Mutations at the interface of an antibody Fv with a DUF3052 family protein

The surface covered by this antibody Fv on its target, a bacterial DUF3052 family protein, was mostly loop, bordered by a short strand and a piece of helix. It offered prolines, valines and aromatic rings for packing, backbone groups for hydrogen bonding, and a scattering of charges. All structures and binding effects described here, however plausible, were computed rather than measured.

The target sequence: METSKSAVRGPQKRRWLSEQKLGTTERSRVAAKYAPDDYAQLLKPVPPSVVFEKKVSQRTDIVHVFSDKKSSLKAELVALRKSIKSDAVVWVSWPKKASKVQTDIIEDTVRELALPLGFVDVKVCAVSEVWSGLKLVVRKELR

The starting Fv: VH: QVQLQESGPGLVKPSETLSLTCSISGVSYNILYVSWIRQSPGKGLEWIGYIDSSESTQYNPSLKSRLTISVDTSKNQFSLKITSVTAADTAVYYCASLTLIRGENRTYWGQGTPVTVSS VL: EIVLTQSPATLSVSPGGRASLSCRASQSVVNSLSWYQQKPGQAPRLVIYGVSNLITDISPRFSGSRSGTDFNLTISRMQSGDFAVYFCQQMYNMTITFGQGTKLEIK

Here is the predicted structure of the unmutated complex.
């Protein structure tokens, strides 16, 4: 659906939540952790059925964690494996190199932390000019 | 911290256009949708339409042919126009925002502005 | 169009009592159901969103629940400030609809 539109000028459309909700009404609960102040601008357009919740729980369908430090991200991923339901989606975002934000996280850092915990990476995308994102799900064998 | 204020004429003649403005102050970059809602005696709350952060609109089908909702993003100022008004359009009109504050949904409502449609 | 039917239309409860208000959706709205409180002369105020998420400033005496397309708002140990009109609202399907309201009054 999004194939040709990426060539259009301006920021690429950030449709990751919309794409996750296409054809399903069950992925409605989203928890964002440490999200930037302009998080709502990163999500345009937001499907009307999405409910943003303050805390992660067994009801949460999508968790979006922002981090710029490897140690903090590790702690968050460990905690999430204990608290999320097995079919929840976890998105991790970290600063792009071009953003000039100091970080010890690169894409492979996220994999290094997540794979031993039972996650698998599904896809990578640009969330904004500042943030990269990696989609994680729990490995099927552990569900 | 998001504050909304409706403004516009309180009296509109039948067949003319009702035109209202909603000014939003506070943390505007967290707004997901801005809605217009009206409330009349005996009919309760009626959703009119909304505009999202991509400037896409959705309208109540019963009113759609008479509605325009727009935004001036430089001023965080939202407009409602209803053409060809009748006495049935007499109501208190509210704007409301759906906002995202620290990862949680919040709605904020203006104080409301009464509009009477009368000769 | 998704219709939200509230019952009862009016509920009389003594101070300190417990109120249970019902909202039925004509089709699934999943978790896109909110509850609002409205006092005379005021705009509606959000109490609960996403079925059961209590707003920080709202007393934990308020709670929300769902069973299929049936939703309930429960208020324990009723206080004078809780007597108001309550509306349910959905925003599931590109439109917003409201229930017609339940007036919660002092017995």
């Amino acid at each position: 659906m999004e194939t040709s539109k990426s060539a259009v000028r301006g920021p690429q459309k950030r449709r990751w939540l919309s794409e996750q909700k296409l054809g399903t009404t069950e992925r409605s609960r989203v928890a964002a952790k440490y999200a930037p102040d302009d998080y709502a601008q990163l999500l345009k357009p937001v499907p009307p059925s999405v409910v943003f919740e303050k805390k992660v729980s067994q009801r949460t369908d999508i968790v979006h964690v922002f981090s710029d430090k490897k140690s903090s991200l590790k702690a968050e991923l460990v905690a999430l494996r204990k608290s999320i339901k097995s079919d929840a989606v976890v998105w991790v975002s970290w600063p792009k190199k071009a953003s000039k934000v100091q970080t010890d996280i690169i894409e492979d850092t996220v994999r290094e932390l997540a794979l031993p915990l039972g996650f698998v990476d599904v896809k990578v995308c640009a969330v904004s000019e500042v943030w990269s994102g990696l989609k994680l799900v729990v490995r099927k064998e552990l569900r | 911290q998001v504050q909304l204020q409706e403004s516009g004429p309180g009296l509109v003649k039948p067949s003319e256009t009702l035109s209202l403005t909603c000014s939003i102050s506070g943390v505007s970059y967290n707004i997901l949708y801005v809605s217009w809602i009206r409330q009349s005696p005996g009919k309760g709350l009626e959703w009119i339409g909304y505009i999202d952060s991509s400037e896409s609109t959705q309208y109540n089908p019963s009113l759609k042919s008479r509605l325009t909702i727009s935004v001036d993003t430089s001023k965080n100022q939202f407009s409602l126009k209803i053409t060809s008004v009748t006495a049935a359009d007499t109501a208190v009109y509210y704007c409301a925002s759906l906002t995202l504050i620290r990862g949680e949904n919040r709605t904020y409502w203006g104080q409301g502005t009464p509009v009477t449609v009368s000769s | 169009e998704i219709v939200l039917t509230q019952s009862p239309a009016t509920l009389s409860v003594s101070p300190g009592g417990r109120a249970s208000l019902s909202c039925r959706a004509s089709q699934s709205v999943v978790n896109s159901l909110s509850w609002y409180q409205q006092k005379p002369g005021q705009a509606p105020r959000l109490v609960i969103y996403g079925v059961s998420n209590l707003i920080t400033d709202i007393s934990p005496r308020f709670s929300g629940s769902r069973s299929g397309t049936d939703f309930n708002l429960t208020i324990s140990r009723m206080q004078s400030g809780d007597f108001a009109v309550y509306f349910c609202q959905q925003m599931y399907n590109m439109t917003i609809t409201f229930g017609q309201g339940t007036k919660l009054e002092i017995k």

Numbering is sequential along each chain and follows no antibody scheme. Each trial was built on and compared with the best design so far, called the reference.

1. In this binder, heavy-chain p.Tyr29Asn with p.Tyr50Glu was predicted to reduce binding greatly. In CDR-H1, Tyr29 had rested against target Asp37, Asp38 and Gln41, its backbone hydrogen-bonded to Gln41, while Tyr50 in CDR-H2 had grazed target Pro48. The variant could not be placed reliably. Lost aromatic surface was a plausible cause, but the two mutations could not be judged separately.

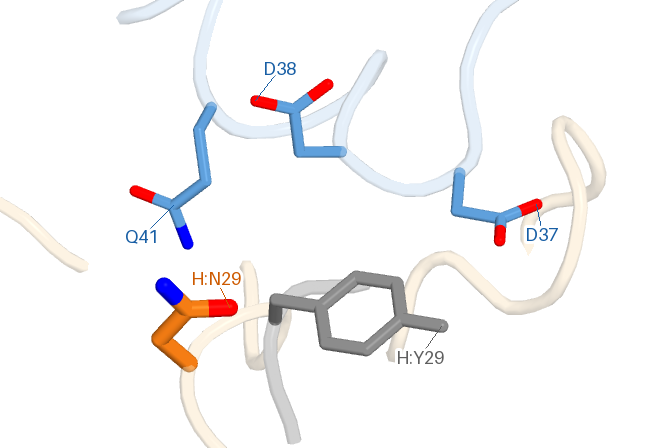
Heavy-chain p.Tyr29Asn overlaid on the reference pose near target Asp37, Asp38 and Gln41, with the old side chain gray, the new one orange and target residues blue. Dashes in these pictures mark polar contacts in a single prediction; the text counts only contacts that most of the models share.

2. The mutations were heavy-chain p.Asn105Phe and light-chain p.Val30Gly; in the prediction, they fell far below the reference. Asn105 in CDR-H3 had lain against target Phe52 and hydrogen-bonded to its backbone, and Val30 in CDR-L1 had contacted target Thr25. No dependable binding mode emerged. A phenylalanine side chain cannot make that hydrogen bond and glycine has no side chain to pack, so either loss may have mattered.

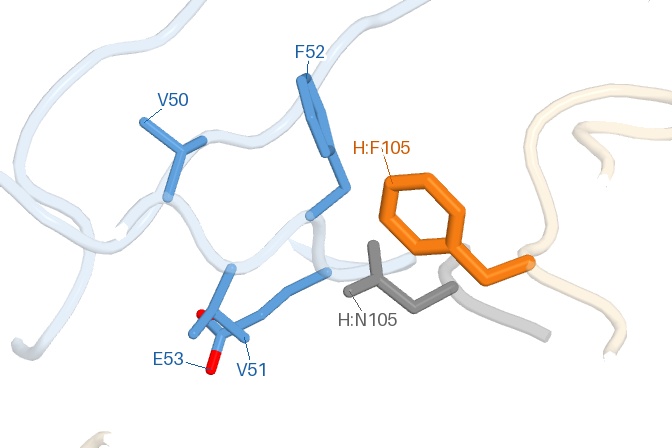
Heavy-chain p.Asn105Phe overlaid on the reference pose beside target Val50, Val51, Phe52 and Glu53.

3. Consider heavy-chain p.Asn30Trp with light-chain p.Asn53Phe, which made predicted binding far worse. Asn30 in CDR-H1 had only brushed target Asp37 and Ala40, whereas Asn53 in CDR-L2 had packed against target Glu53 and hydrogen-bonded to it. The new complex was too uncertain to interpret, though the rings may have been too bulky, or the phenylalanine a poor partner for a carboxylate.

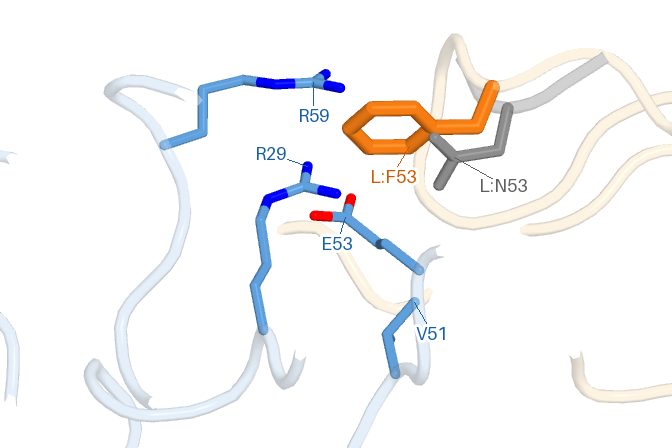
Light-chain p.Asn53Phe superimposed on the reference pose with target Arg29, Val51, Glu53 and Arg59.

4. In this binder, heavy-chain p.Leu100Val sharply reduced predicted binding. The CDR-H3 leucine had sat against target Tyr39 and Phe52, and with valine the Fv found no convincing position. Valine is also hydrophobic, but shorter and branched nearer the backbone, which suggested that reach and shape counted at this aromatic patch.

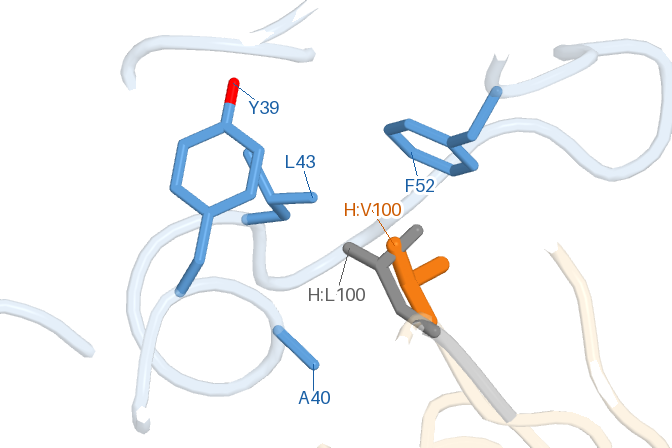
Heavy-chain p.Leu100Val with target Tyr39, Ala40, Leu43 and Phe52.

5. The mutations were light-chain p.Met91Ser and p.Met94Asn; together they outperformed the reference in predicted binding and were carried forward. Both CDR-L3 methionines had leaned on target Pro48. Ser91 kept that packing, hydrogen-bonded to the proline's backbone and formed a main-chain hydrogen bond with target Ser49, while Asn94 merely skimmed target Pro47 and Pro48. Heavy-chain Gly103 also gained a main-chain bond with target Lys54. A small polar residue probably suited this loop's backbone, although neither mutation was tested alone.

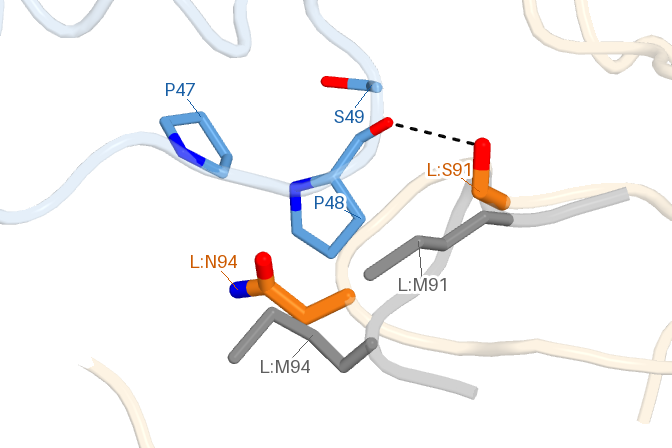
Light-chain p.Met91Ser and p.Met94Asn with target Pro47, Pro48 and Ser49.

6. Consider heavy-chain p.Arg102Asn, which improved predicted binding and entered the reference. Both side chains made only glancing contact with target Lys54, so direct contacts did not explain the gain. Elsewhere in the heavy chain, Gly103 switched its main-chain bond from target Lys54 to Glu53, Asn105 gained a hydrogen bond to the backbone of target Val50, and Leu32 regained its starting contact with target Val46. CDR-H3 may have settled more comfortably along the target loop.

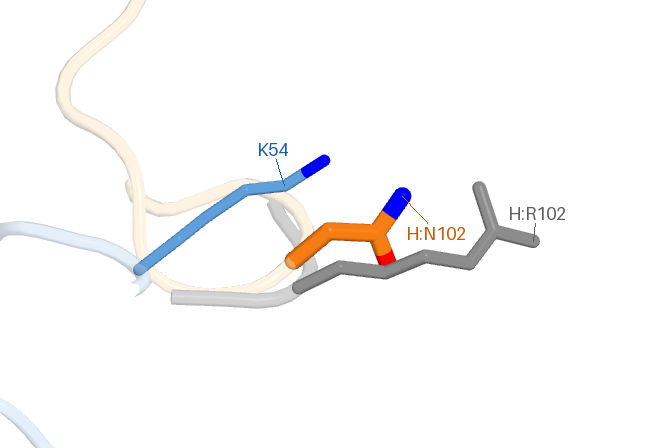
Heavy-chain p.Arg102Asn beside target Lys54.

7. In this binder, heavy-chain p.Tyr29Ile was predicted to weaken binding severely. The tyrosine had packed against target Asp38 and Gln41, with a hydrogen bond from its backbone to Gln41. Isoleucine gave no trustworthy model of the complex. A branched, wholly nonpolar side chain may have fitted this polar end of the helix poorly.

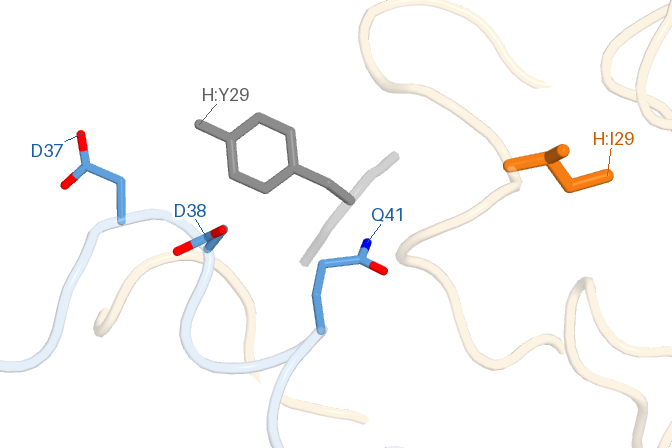
Heavy-chain p.Tyr29Ile overlaid on the reference pose near target Asp37, Asp38 and Gln41.

8. The mutations were heavy-chain p.Ser53Asp and light-chain p.Asn94Met; against the reference, their computed binding was far poorer. Ser53 in CDR-H2 had rested on target Lys44, and Asn94 had lightly touched target Pro47 and Pro48. Aspartate might seem a natural partner for the lysine, but there was no reliable structure to show a salt bridge. Whether the added charge or the restored methionine was responsible remained unclear.

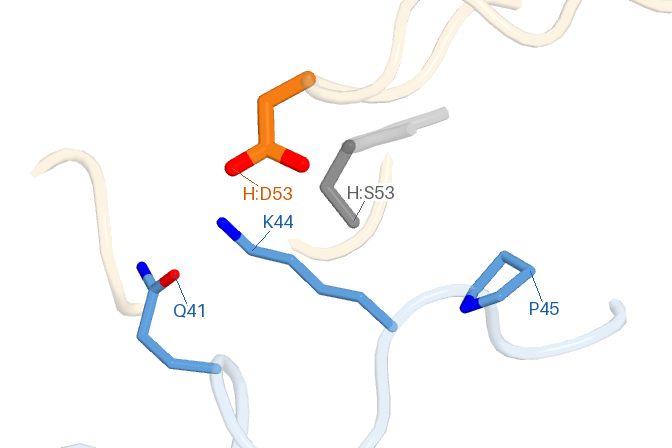
Heavy-chain p.Ser53Asp superimposed on the reference pose with target Gln41, Lys44 and Pro45.

9. Consider heavy-chain p.Gly103Met, which strengthened predicted binding and was kept. Where glycine had offered a main-chain hydrogen bond to target Glu53, methionine reached target Ala31 and Ala32 on the strand, along with Tyr39 and Phe52. Heavy-chain Leu100 gave up its contact with Tyr39. The flexible, nonpolar side chain appeared to fill a hydrophobic recess that glycine had left empty.

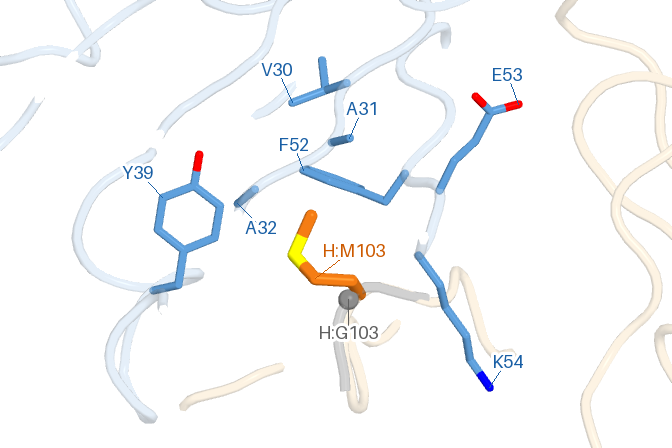
Heavy-chain p.Gly103Met among target Ala31, Ala32, Tyr39, Phe52 and Glu53.

10. In this binder, heavy-chain p.Met103Gln with light-chain p.Asn94Trp greatly reduced modelled binding. Glutamine lost methionine's packing and only brushed target Ala32, Ala35 and Phe52 through Lys54, while heavy-chain Asn105 lost its bond to the backbone of target Val50. Tryptophan turned a marginal contact into packing against target Val46, Pro47 and Pro48. An amide in the hydrophobic recess seemed the likelier problem, although the tryptophan could also have contributed.

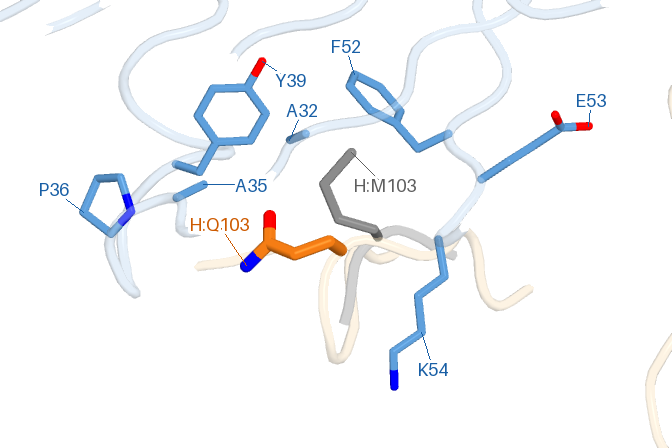
Heavy-chain p.Met103Gln with target Ala32, Ala35, Tyr39, Phe52, Glu53 and Lys54.

11. The mutations were heavy-chain p.Glu104Arg and light-chain p.Asn94Gln; they were predicted to underperform the reference by a wide margin. Glu104 in CDR-H3 had lain against target Lys54, and Asn94 had sat at the fringe of target Pro47 and Pro48. The variant's placement was uncertain. Reversing the charge beside a lysine could have caused repulsion, but that effect was not separated from lengthening the light-chain amide.

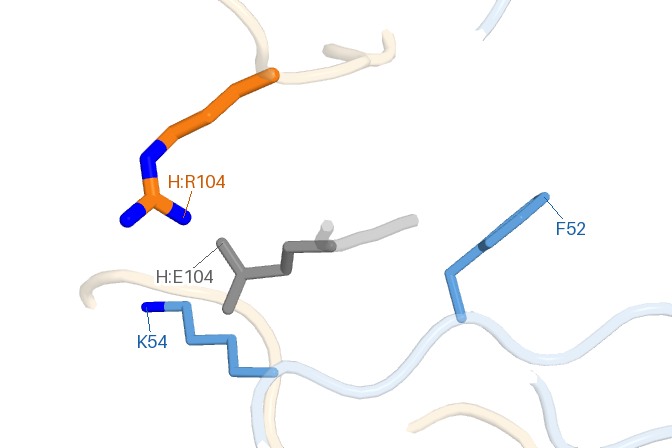
Heavy-chain p.Glu104Arg overlaid on the reference pose beside target Phe52 and Lys54.

12. Consider heavy-chain p.Leu32Lys with p.Asn105Gly, which left predicted binding much worse. Leu32 in CDR-H1 had contacted target Val46, and Asn105 had packed against target Phe52 while hydrogen-bonding to the backbone of Val50 and Phe52. No credible arrangement of the complex resulted. Either a charge beside the nonpolar valine or removal of the hydrogen-bonding amide could have accounted for this.

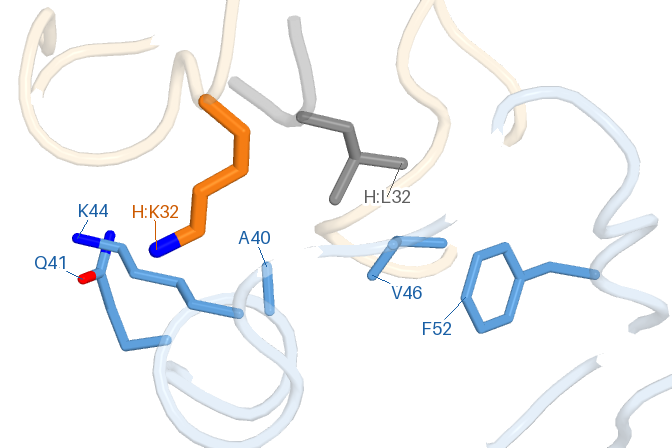
Heavy-chain p.Leu32Lys superimposed on the reference pose with target Ala40, Gln41, Lys44, Val46 and Phe52.

13. In this binder, heavy-chain p.Tyr29Lys with p.Ser56Arg boosted predicted binding, and both were carried forward. Lys29 still packed against target Gln41, though without the backbone hydrogen bond. In CDR-H2, Arg56 reached target Pro45, where serine had made no lasting contact, and heavy-chain Glu104 gained a salt bridge to target Lys54. Tyrosine was thus replaceable in this setting. Lysine, longer than asparagine or isoleucine and positively charged, may have suited the neighborhood of target Asp37 and Asp38, but the gain belonged to the pair.

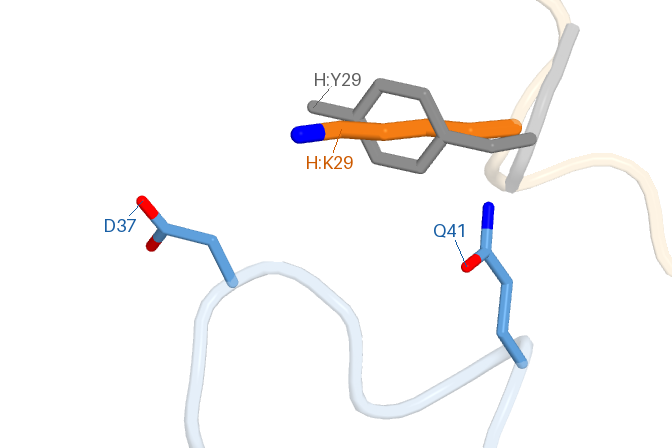
Heavy-chain p.Tyr29Lys near target Asp37 and Gln41.

14. The mutations were heavy-chain p.Asp52Trp and p.Met103Tyr; in predicted binding, they underperformed the reference. Asp52 in CDR-H2 had scarcely met target Pro45, whereas tryptophan covered Pro45 and Val46 and hydrogen-bonded to the latter's backbone. Tyr103 contacted target Ala35 and bonded to its backbone, but forfeited methionine's packing in the recess and against target Lys54, along with a main-chain bond to target Glu53. Heavy-chain Leu32 and light-chain Val30 picked up target Leu43 and Thr25, respectively, while target Lys54 lost its salt bridge to heavy-chain Glu104 and its hydrogen bond to light-chain Thr56. The rigid tyrosine ring may have fitted the recess too poorly for the new contacts to compensate.

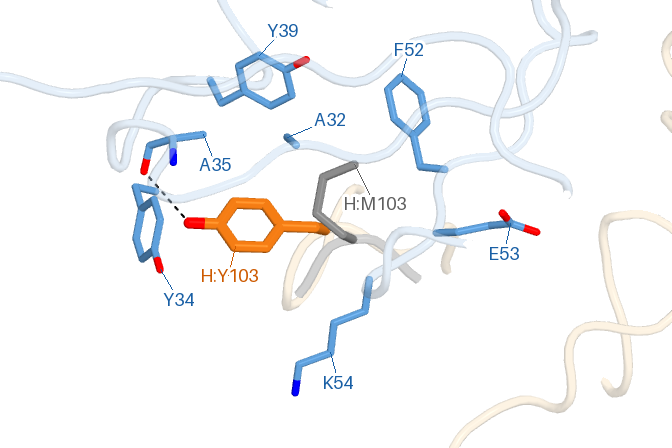
Heavy-chain p.Met103Tyr with target Ala32, Tyr34, Ala35, Tyr39, Phe52 and Lys54.

15. Consider heavy-chain p.Leu100Gln with light-chain p.Thr56Glu, which was predicted to worsen binding greatly. Leu100 had packed against target Ala40 and Phe52, and glutamine kept only Phe52. Glu56 replaced threonine's hydrogen bond to target Lys54 with a salt bridge, and light-chain Val30 gained contact with target Thr25. Given the earlier valine result, loss of leucine's hydrophobic fit was the more probable cause, although the new charge may have had its own cost.

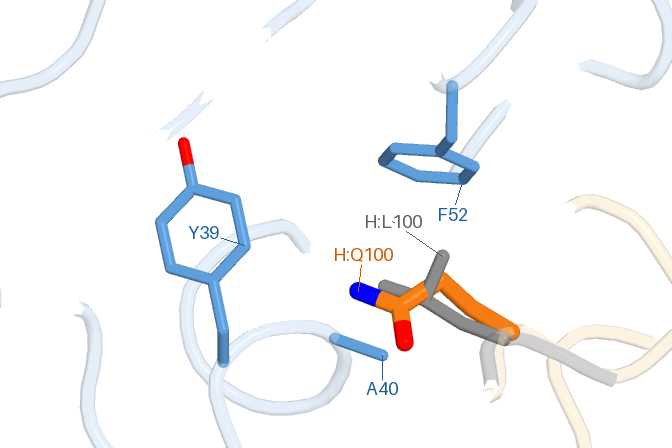
Heavy-chain p.Leu100Gln with target Tyr39, Ala40 and Phe52.

16. In this binder, heavy-chain p.Ser54Ala left predicted binding about the same and was not kept. The CDR-H2 serine had only grazed target Lys44 and Pro45, and alanine made no persistent contact. The hydroxyl apparently contributed little at this edge of the interface.

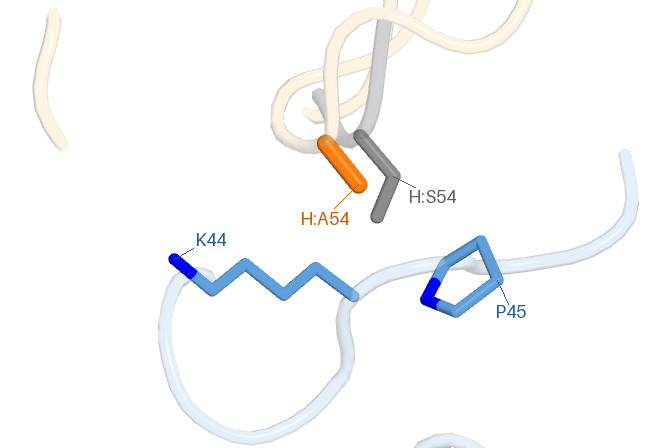
Heavy-chain p.Ser54Ala near target Lys44 and Pro45.

The best design overall came from trial 13 and was predicted to bind far better than the starting Fv. It carried heavy-chain p.Tyr29Lys, p.Ser56Arg, p.Arg102Asn and p.Gly103Met, with light-chain p.Met91Ser and p.Met94Asn.

The final Fv: VH: QVQLQESGPGLVKPSETLSLTCSISGVSKNILYVSWIRQSPGKGLEWIGYIDSSERTQYNPSLKSRLTISVDTSKNQFSLKITSVTAADTAVYYCASLTLINMENRTYWGQGTPVTVSS VL: EIVLTQSPATLSVSPGGRASLSCRASQSVVNSLSWYQQKPGQAPRLVIYGVSNLITDISPRFSGSRSGTDFNLTISRMQSGDFAVYFCQQSYNNTITFGQGTKLEIK

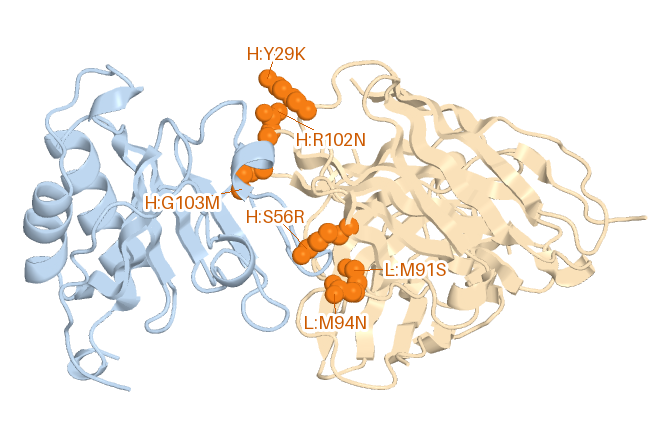
The whole final complex, with the target pale blue, the binder pale orange and side chains that differ from the start as orange spheres.

The predictions favored a binder that combined nonpolar packing around target Tyr39, Ala40 and Phe52 with hydrogen bonds along the target backbone from Pro48 to Glu53. In the confidently modelled final interface, heavy-chain Leu32, Leu100 and the flexible Met103 supplied that packing. Small polar side chains at heavy-chain Asn105 and light-chain Ser32 and Ser91 engaged the backbone, as did light-chain Tyr49. Around them, the acidic heavy-chain Glu104 and the hydroxyl-bearing light-chain Thr56 met target Lys54, light-chain Asn31 bonded to target Ser28 and Arg29, and light-chain Asn53 to target Glu53 and Arg59. Long basic residues at heavy-chain positions 29 and 56 were favored as a pair, and asparagine was preferred to arginine at heavy-chain position 102.

The clearest things to avoid in the predictions were valine at heavy-chain position 100 and isoleucine at heavy-chain position 29. Paired mutations also argued, less directly, against polar or charged replacements for the heavy chain's nonpolar anchors, a ring in place of its Met103, charge reversal at its Glu104, and loss of its Asn105 amide. An added tryptophan contact or salt bridge did not improve predicted binding in any variant that also disturbed the hydrophobic center.